Mutating a minibinder against RibD

The target was RibD, a bacterial enzyme of riboflavin biosynthesis, though the sequence used may represent just one domain. Its site combined helical surface with neighboring loops, presenting nonpolar side chains, charged groups and exposed backbone. All structures and outcomes described here were computed from models of the interface, not measured.

Target sequence: MKRPSWDEYFLKLAMLASERATCPRMHCGCVLVKDRFVLATGYNGSLPGMPHCEEAGCLVVDGHCVRTNHAEINALCQASRHGANLDGATAYVTNMPCTACAKALIAAGVRRTVIFSDYHDTLAEQFFQGSGVALCRMPMPECTIHYDLAGFSSARPAHGHGCGCGGGNGNGPASQT

Starting binder, 72 residues: MDEFFRRLTPTQRRLLAFFVENGMREAAERVLEGVAEREGLDDLFAEALDYVDDLMENPGDEDNPAFRAVHQ

A model of the two together, with the target as the first chain:
Amino acid sequence: MKRPSWDEYFLKLAMLASERATCPRMHCGCVLVKDRFVLATGYNGSLPGMPHCEEAGCLVVDGHCVRTNHAEINALCQASRHGANLDGATAYVTNMPCTACAKALIAAGVRRTVIFSDYHDTLAEQFFQGSGVALCRMPMPECTIHYDLAGFSSARPAHGHGCGCGGGNGNGPASQT
Amino acid sequence: MDEFFRRLTPTQRRLLAFFVENGMREAAERVLEGVAEREGLDDLFAEALDYVDDLMENPGDEDNPAFRAVHQ
């Protein structure tokens, strides 16, 4: 378990993107990839120039917030704005796409969608199957990334936690920003 | 206006068609912004958006240049 597969790597990137989500109800991320290049990323949030749920509150219809776009839609819009060709692309999504997002991914020419195995939605699965777009599932990774920033720019050098600026080793440069 | 809509890439055309069909105006606008920026057609952007808006209100208007773009 040292080096992740490409699918695991890109799905983890989608997880990282989801940390930017502005909806307090759910955090979703999407990464669109072709030939191992990231063409676009997205997370659920308002379009540029529109208020976020954190600022204006959620607009909930049928149990879903409608103020924000889903991660998939925002990633598709980013790719489109930059002129990316999505034919044959793989979409990495942290959650099962809803039916609208599944249709959008299919319409864009995405050939594969990779999600975590804990998500199921028989209607979305039927749209992928009927279109010939692969739906692949990966186990949720059992890993924790813990960042310890105490030894960087806001703290003393990692070595010799002393307070002596002229004391030599107390200001060892083991850590950088 | 055919000059603007001819510049849609296949991906942009499929996304525009999907967004128009589903009333996703702001997403459709993003597609048109991408065309205007990449092709140097910024002076045509507002007119293209007006045609897309018109098509959303009148989906069967076959004389609308955006109609041809989303029904190819």

The binder met the target mainly through its second and third helices. The starting design served as the first lead, and each trial was built on the current lead and compared with it.

Trial 1. The binder received Q12A, G34A, E39R and F45Y. Q12 had hydrogen-bonded to the backbone of target S80, G34 had grazed target S80 and R81, and E39 and F45 had made no lasting contact. Predicted affinity was far lower, and the mutations were dropped. The variant could not be placed reliably on the target. A lost hydrogen bond or crowding at position 34 may have contributed, but the four effects could not be separated.

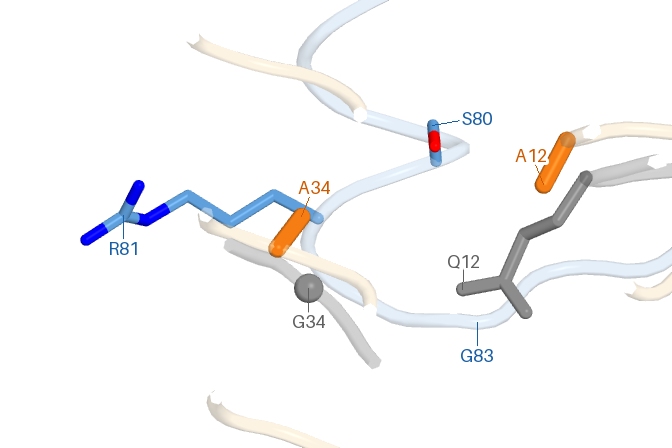
G34A and Q12A near target S80, R81 and G83, with old side chains in gray, new ones in orange and target residues in blue. The close-ups each come from a single predicted structure, whose polar contacts are dashed; a bond that most other predictions lack is treated as absent in the text.

Trial 2. G34W put a large indole on binder helix 3, where glycine had lightly touched target S80 and R81. The modelled interaction got much weaker, so the lead stood. No dependable arrangement of the complex emerged. Glycine lets a helix lie very close to another surface, and there was probably no room here for tryptophan.

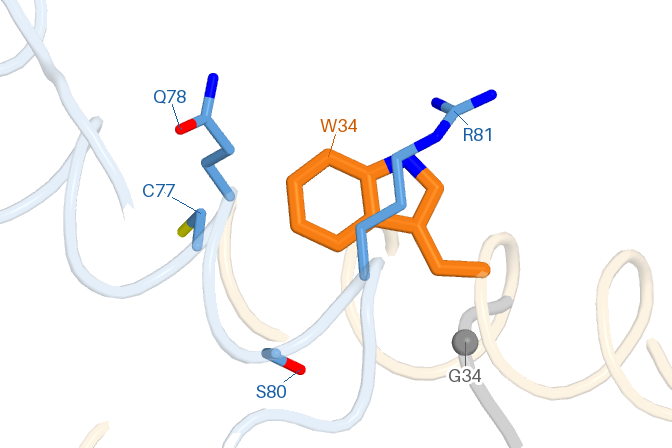
G34W with target C77, Q78, S80 and R81.

Trial 3. A17R, G34A, L41P and A66F were combined. Of the original residues, only G34 had even brushed the target, at S80 and R81. This was a far poorer predicted binder and was set aside. Its placement was uncertain. Alanine may have crowded the target, while proline, which lacks a backbone amide hydrogen, may have disturbed binder helix 4.

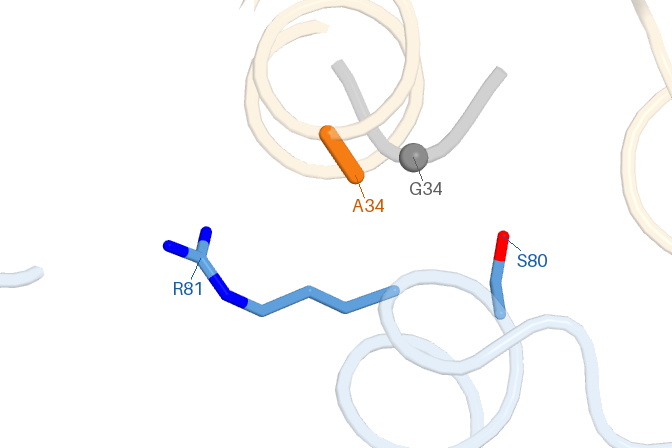
G34A beside target S80 and R81.

Trial 4. E26I and G34D both altered helix 3, where E26 had rested against target L47 and G34 had skimmed target S80 and R81. The pair was computed to be strongly unfavorable and was not kept. No trustworthy contacts could be read. Aspartate might in principle pair with R81, but a tight space could have made both its bulk and its charge costly. The effect of E26I was unresolved.

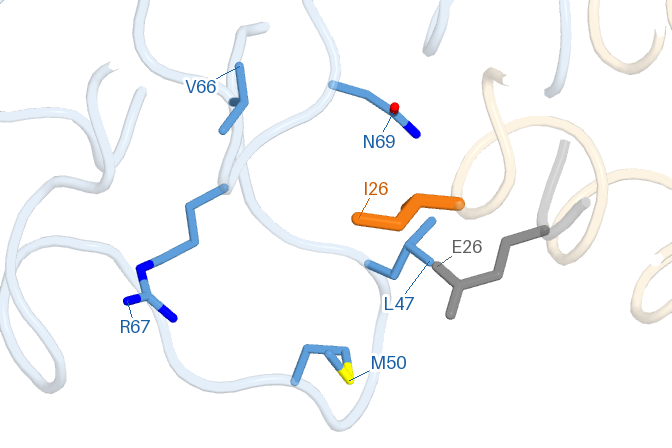
E26I among target L47, M50, V66, R67 and N69.

Trial 5. G34Q alone placed a flexible, neutral side chain at the glycine next to target S80 and R81. Predicted affinity fell sharply, and glycine stayed. The binding geometry was again undefined. Since glutamine and tryptophan differ so much chemically, their shared outcome suggested a simple shortage of space.

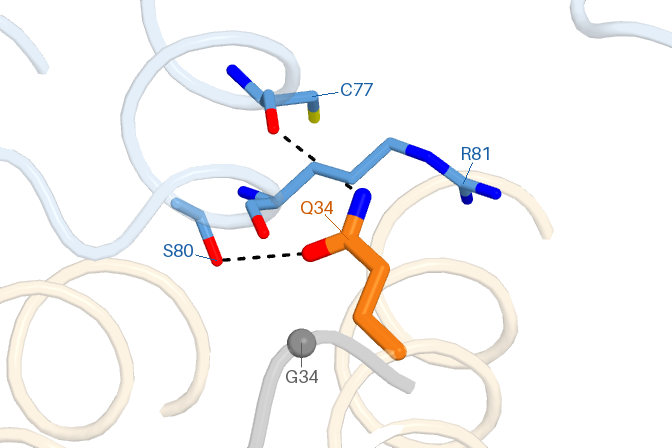
G34Q with target C77, S80 and R81.

Trial 6. E26L and A27I made helix 3 more hydrophobic. E26 had leaned on target L47, and A27 had only just reached target L47 and C77. The modelled interaction got weaker, leaving the current lead in place. The model gave no reliable pose, so the cause stayed unclear, though branched isoleucine may have been too large for the alanine's space.

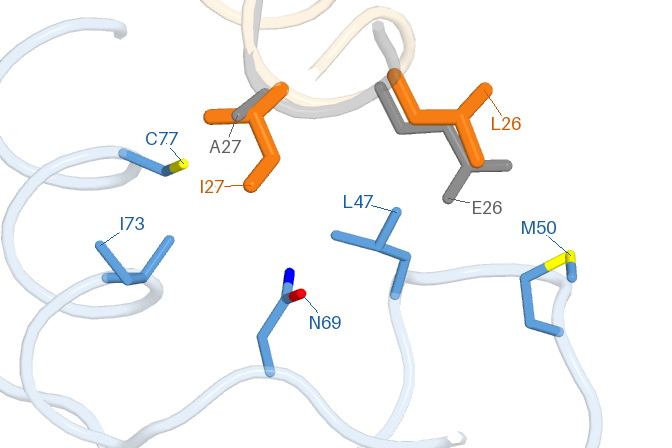
A27I and E26L near target L47, M50, N69, I73 and C77.

Trial 7. L15N changed a helix 2 leucine that had nestled against target L76 and A108. The result was a much poorer predicted binder, and leucine was retained. The variant had no well-defined position on the target. Asparagine is close to leucine in size, but its amide probably found nothing on this nonpolar patch to replace its hydrogen bonds with water.

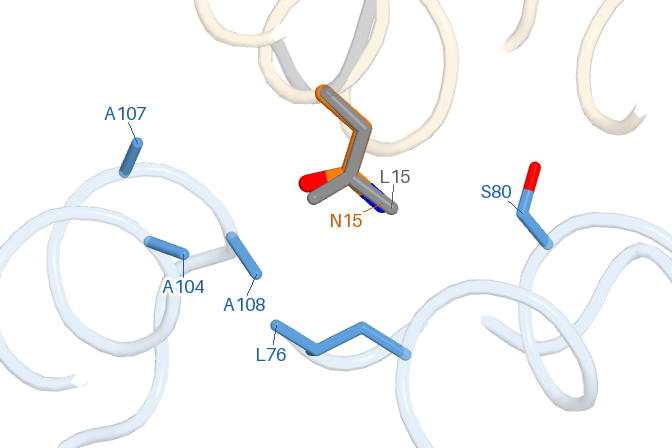
L15N laid onto the earlier design's pose, with target L76, S80, A104, A107 and A108.

Trial 8. E26D shortened the acidic side chain lying against target L47 by one methylene. Predicted affinity was higher, and the variant became the current lead. D26 still touched L47, so its own contacts did not explain the gain. In this lead, nearby binder R30 hydrogen-bonded to target N74, which may reflect a small local adjustment.

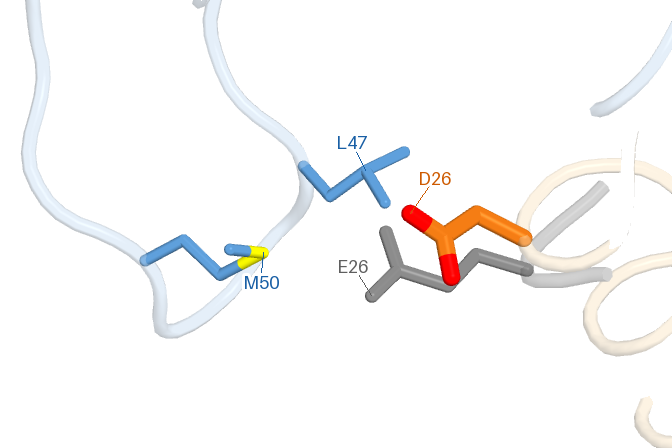
E26D beside target L47 and M50.

Trial 9. T11Y, F18W, R30G and G34Q were made together. T11 had contacted target L86 and hydrogen-bonded to its backbone, and F18 had covered target K103, A104 and A107. R30 had engaged target N74 and C77, while G34 had grazed target R81. The set was computed to be highly unfavorable and was discarded. Its contacts could not be assigned. G34Q had been very damaging alone and might have sufficed, so little could be learned about the others.

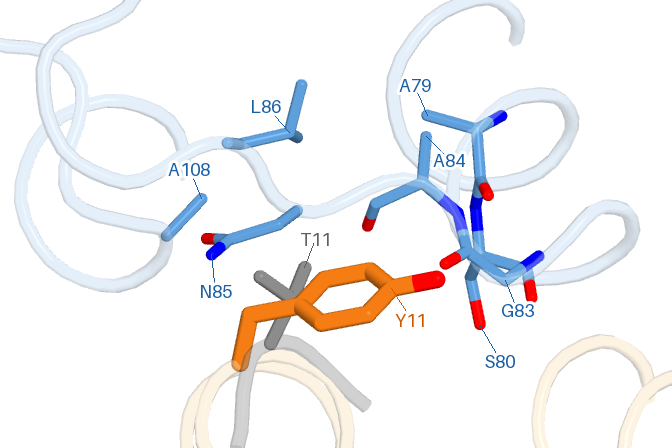
T11Y laid onto the earlier design's pose, with target residues including S80, A84, L86 and A108.

Trial 10. The mutations were L15Y, F18Y, R30D and E33M. L15 had met target L76 and A108, and F18 target K103, A104 and A107. R30 had contacted target N74 and C77, and E33 had formed a salt bridge with target R81. The modelled interaction became far weaker, and none was kept. No convincing complex was found. Hydroxyls on a nonpolar face, a reversed charge and the removal of a salt-bridge partner were all plausible costs.

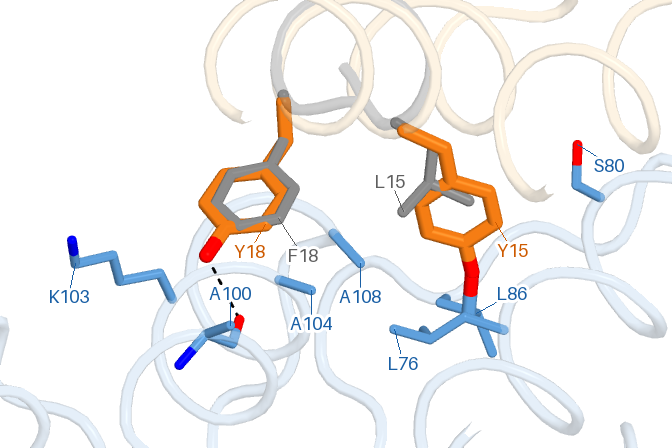
L15Y and F18Y with target residues including L76, K103, A104 and A108.

Trial 11. Q12A and R30A were joined by M56L and G60N. Q12 had touched target S80 and hydrogen-bonded to its backbone, while R30 had hydrogen-bonded to target N74 and lain against C77. M56 and G60 had no persistent target contacts. Predicted affinity was lower, so the lead was unchanged. A12 scarcely reached S80, and A30 kept the C77 contact without the N74 bond. Losing that bond was a possible cause, though it was not tested alone.

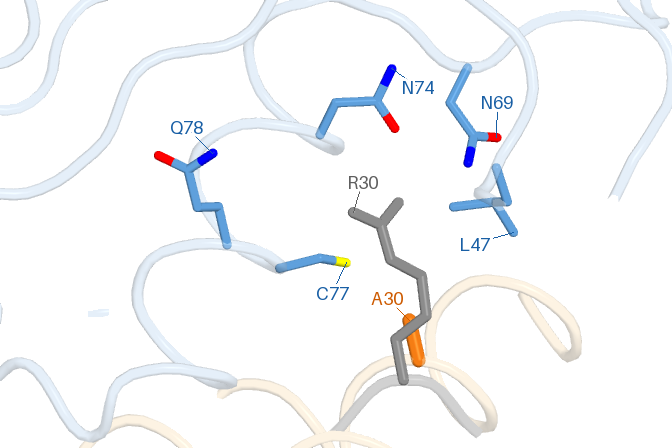
R30A near target L47, N69, N74, C77 and Q78.

Trial 12. R14K was paired with E62R. R14 had formed a salt bridge with target D87, hydrogen-bonded to the backbones of target A107 and A108, and rested on A107. E62, in a loop, had no regular partner on the target. The pair gave a better predicted binder, which became the current lead. K14 kept only the salt bridge, and R62 made no steady contact. The backbone bonds thus appeared dispensable, but the contacts did not reveal which mutation helped or why.

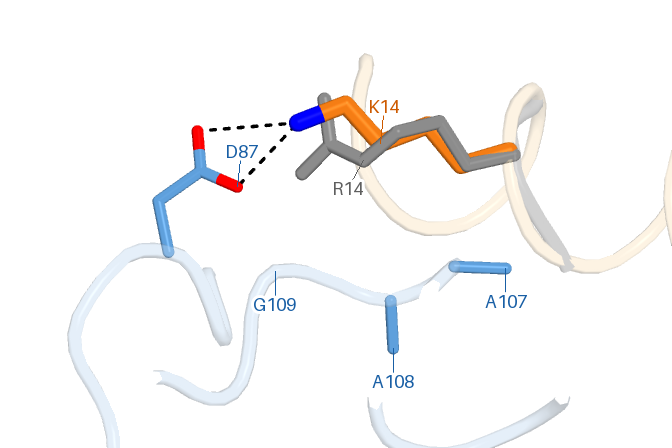
R14K with target D87, A107, A108 and G109.

Trial 13. E33R reversed the charge of a helix 3 residue that, in the current lead, only brushed target R81. Predicted affinity was about the same, and E33 was retained. R33 had no consistent target contact. Its flexible side chain could probably turn toward solvent and avoid the like charge.

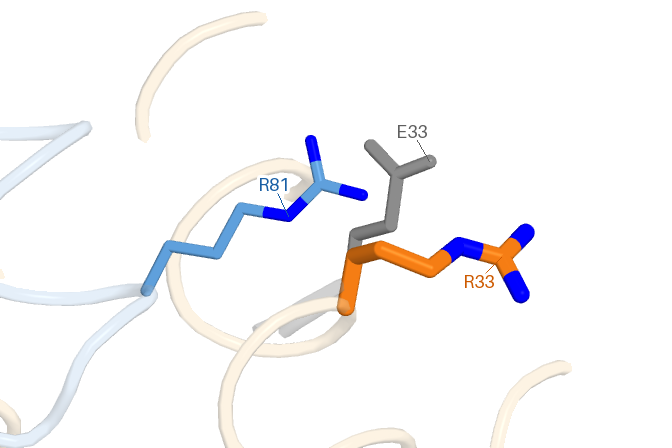
E33R and target R81.

Trial 14. T11L, A27L, R30I and R38L introduced aliphatic side chains. T11 and R38 had hydrogen-bonded to the target backbone at L86 and H82, respectively, R30 had bonded to target N74, and A27 had skimmed target I73 and C77. The modelled interaction got much weaker, and the set was rejected. On the target, L11 now touched A79, L86 and A108, L27 met I73, I30 met L47 and C77, and L38 met H82. Binder K14 gained contact with target A107 and A108. However, those hydrogen bonds vanished, binder L15 lost target A108, and binder M24 lost target I73. The new leucines may have displaced existing packing while the polar anchors were removed.

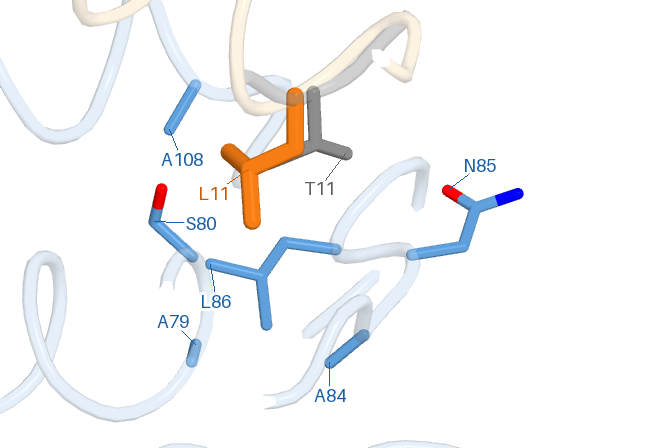
T11L among target A79, S80, A84, N85, L86 and A108.

Trial 15. Q12A was combined with V52A, F67Y and V70I. Q12 had lain against target S80 and bonded to its backbone, whereas the others, in helices 4 and 5, had no sustained target contact. The combination was computed to be favorable and was carried forward. A12 only grazed S80, and the other three still made no steady contact. Binder R38 left target H82 and hydrogen-bonded to the backbones of S80 and R81. Removing glutamine may have opened room for R38, but Q12A had also been part of the poorer set in trial 11 and could not be credited alone.

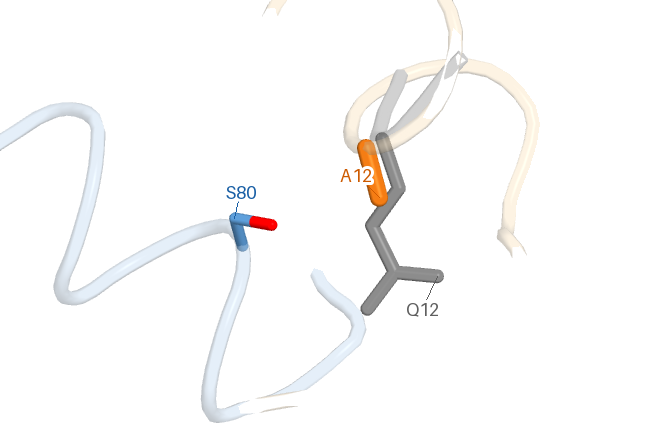
Q12A beside target S80.

The best design came from trial 15 and carried Q12A, R14K, E26D, V52A, E62R, F67Y and V70I. It was a far better predicted binder than the start, with a confidently modelled interface.

Final binder: MDEFFRRLTPTARKLLAFFVENGMRDAAERVLEGVAEREGLDDLFAEALDYADDLMENPGDRDNPAYRAIHQ

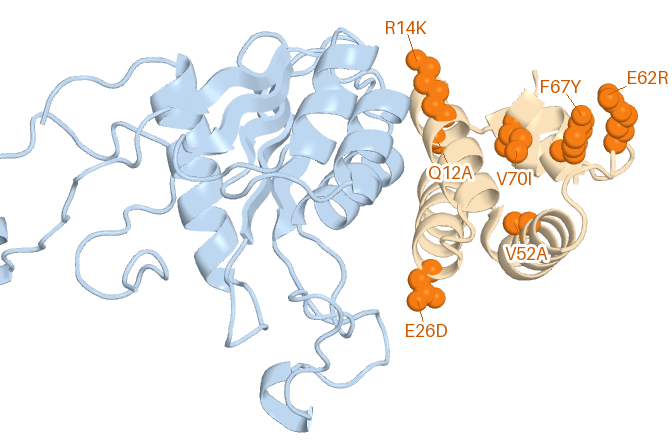
The whole final complex, with the target in pale blue, the binder in pale orange and side chains that differ from the start as orange spheres.

Against this target, the predictions favored a nonpolar center surrounded by polar anchors. At the center, binder L15 sat on target L76 and A108, F18 on target K103, A104 and A107, F19 on target I73 and C77, and M24 on target I73. Around it, binder T11 hydrogen-bonded to the target backbone at A84 and L86, R38 to the backbone at S80 and R81, and R30 to target N74. Lysine at binder position 14 sufficed to pair with target D87. Binder E33 and E37 paired with target R81, although position 33 tolerated arginine.

The predictions also favored aspartate over glutamate at binder position 26, the only gain traced to a single mutation, and glycine at 34, where every variant with a side chain fared far worse. They argued against a polar residue at 15 and against exchanging the polar anchors wholesale for hydrophobic bulk.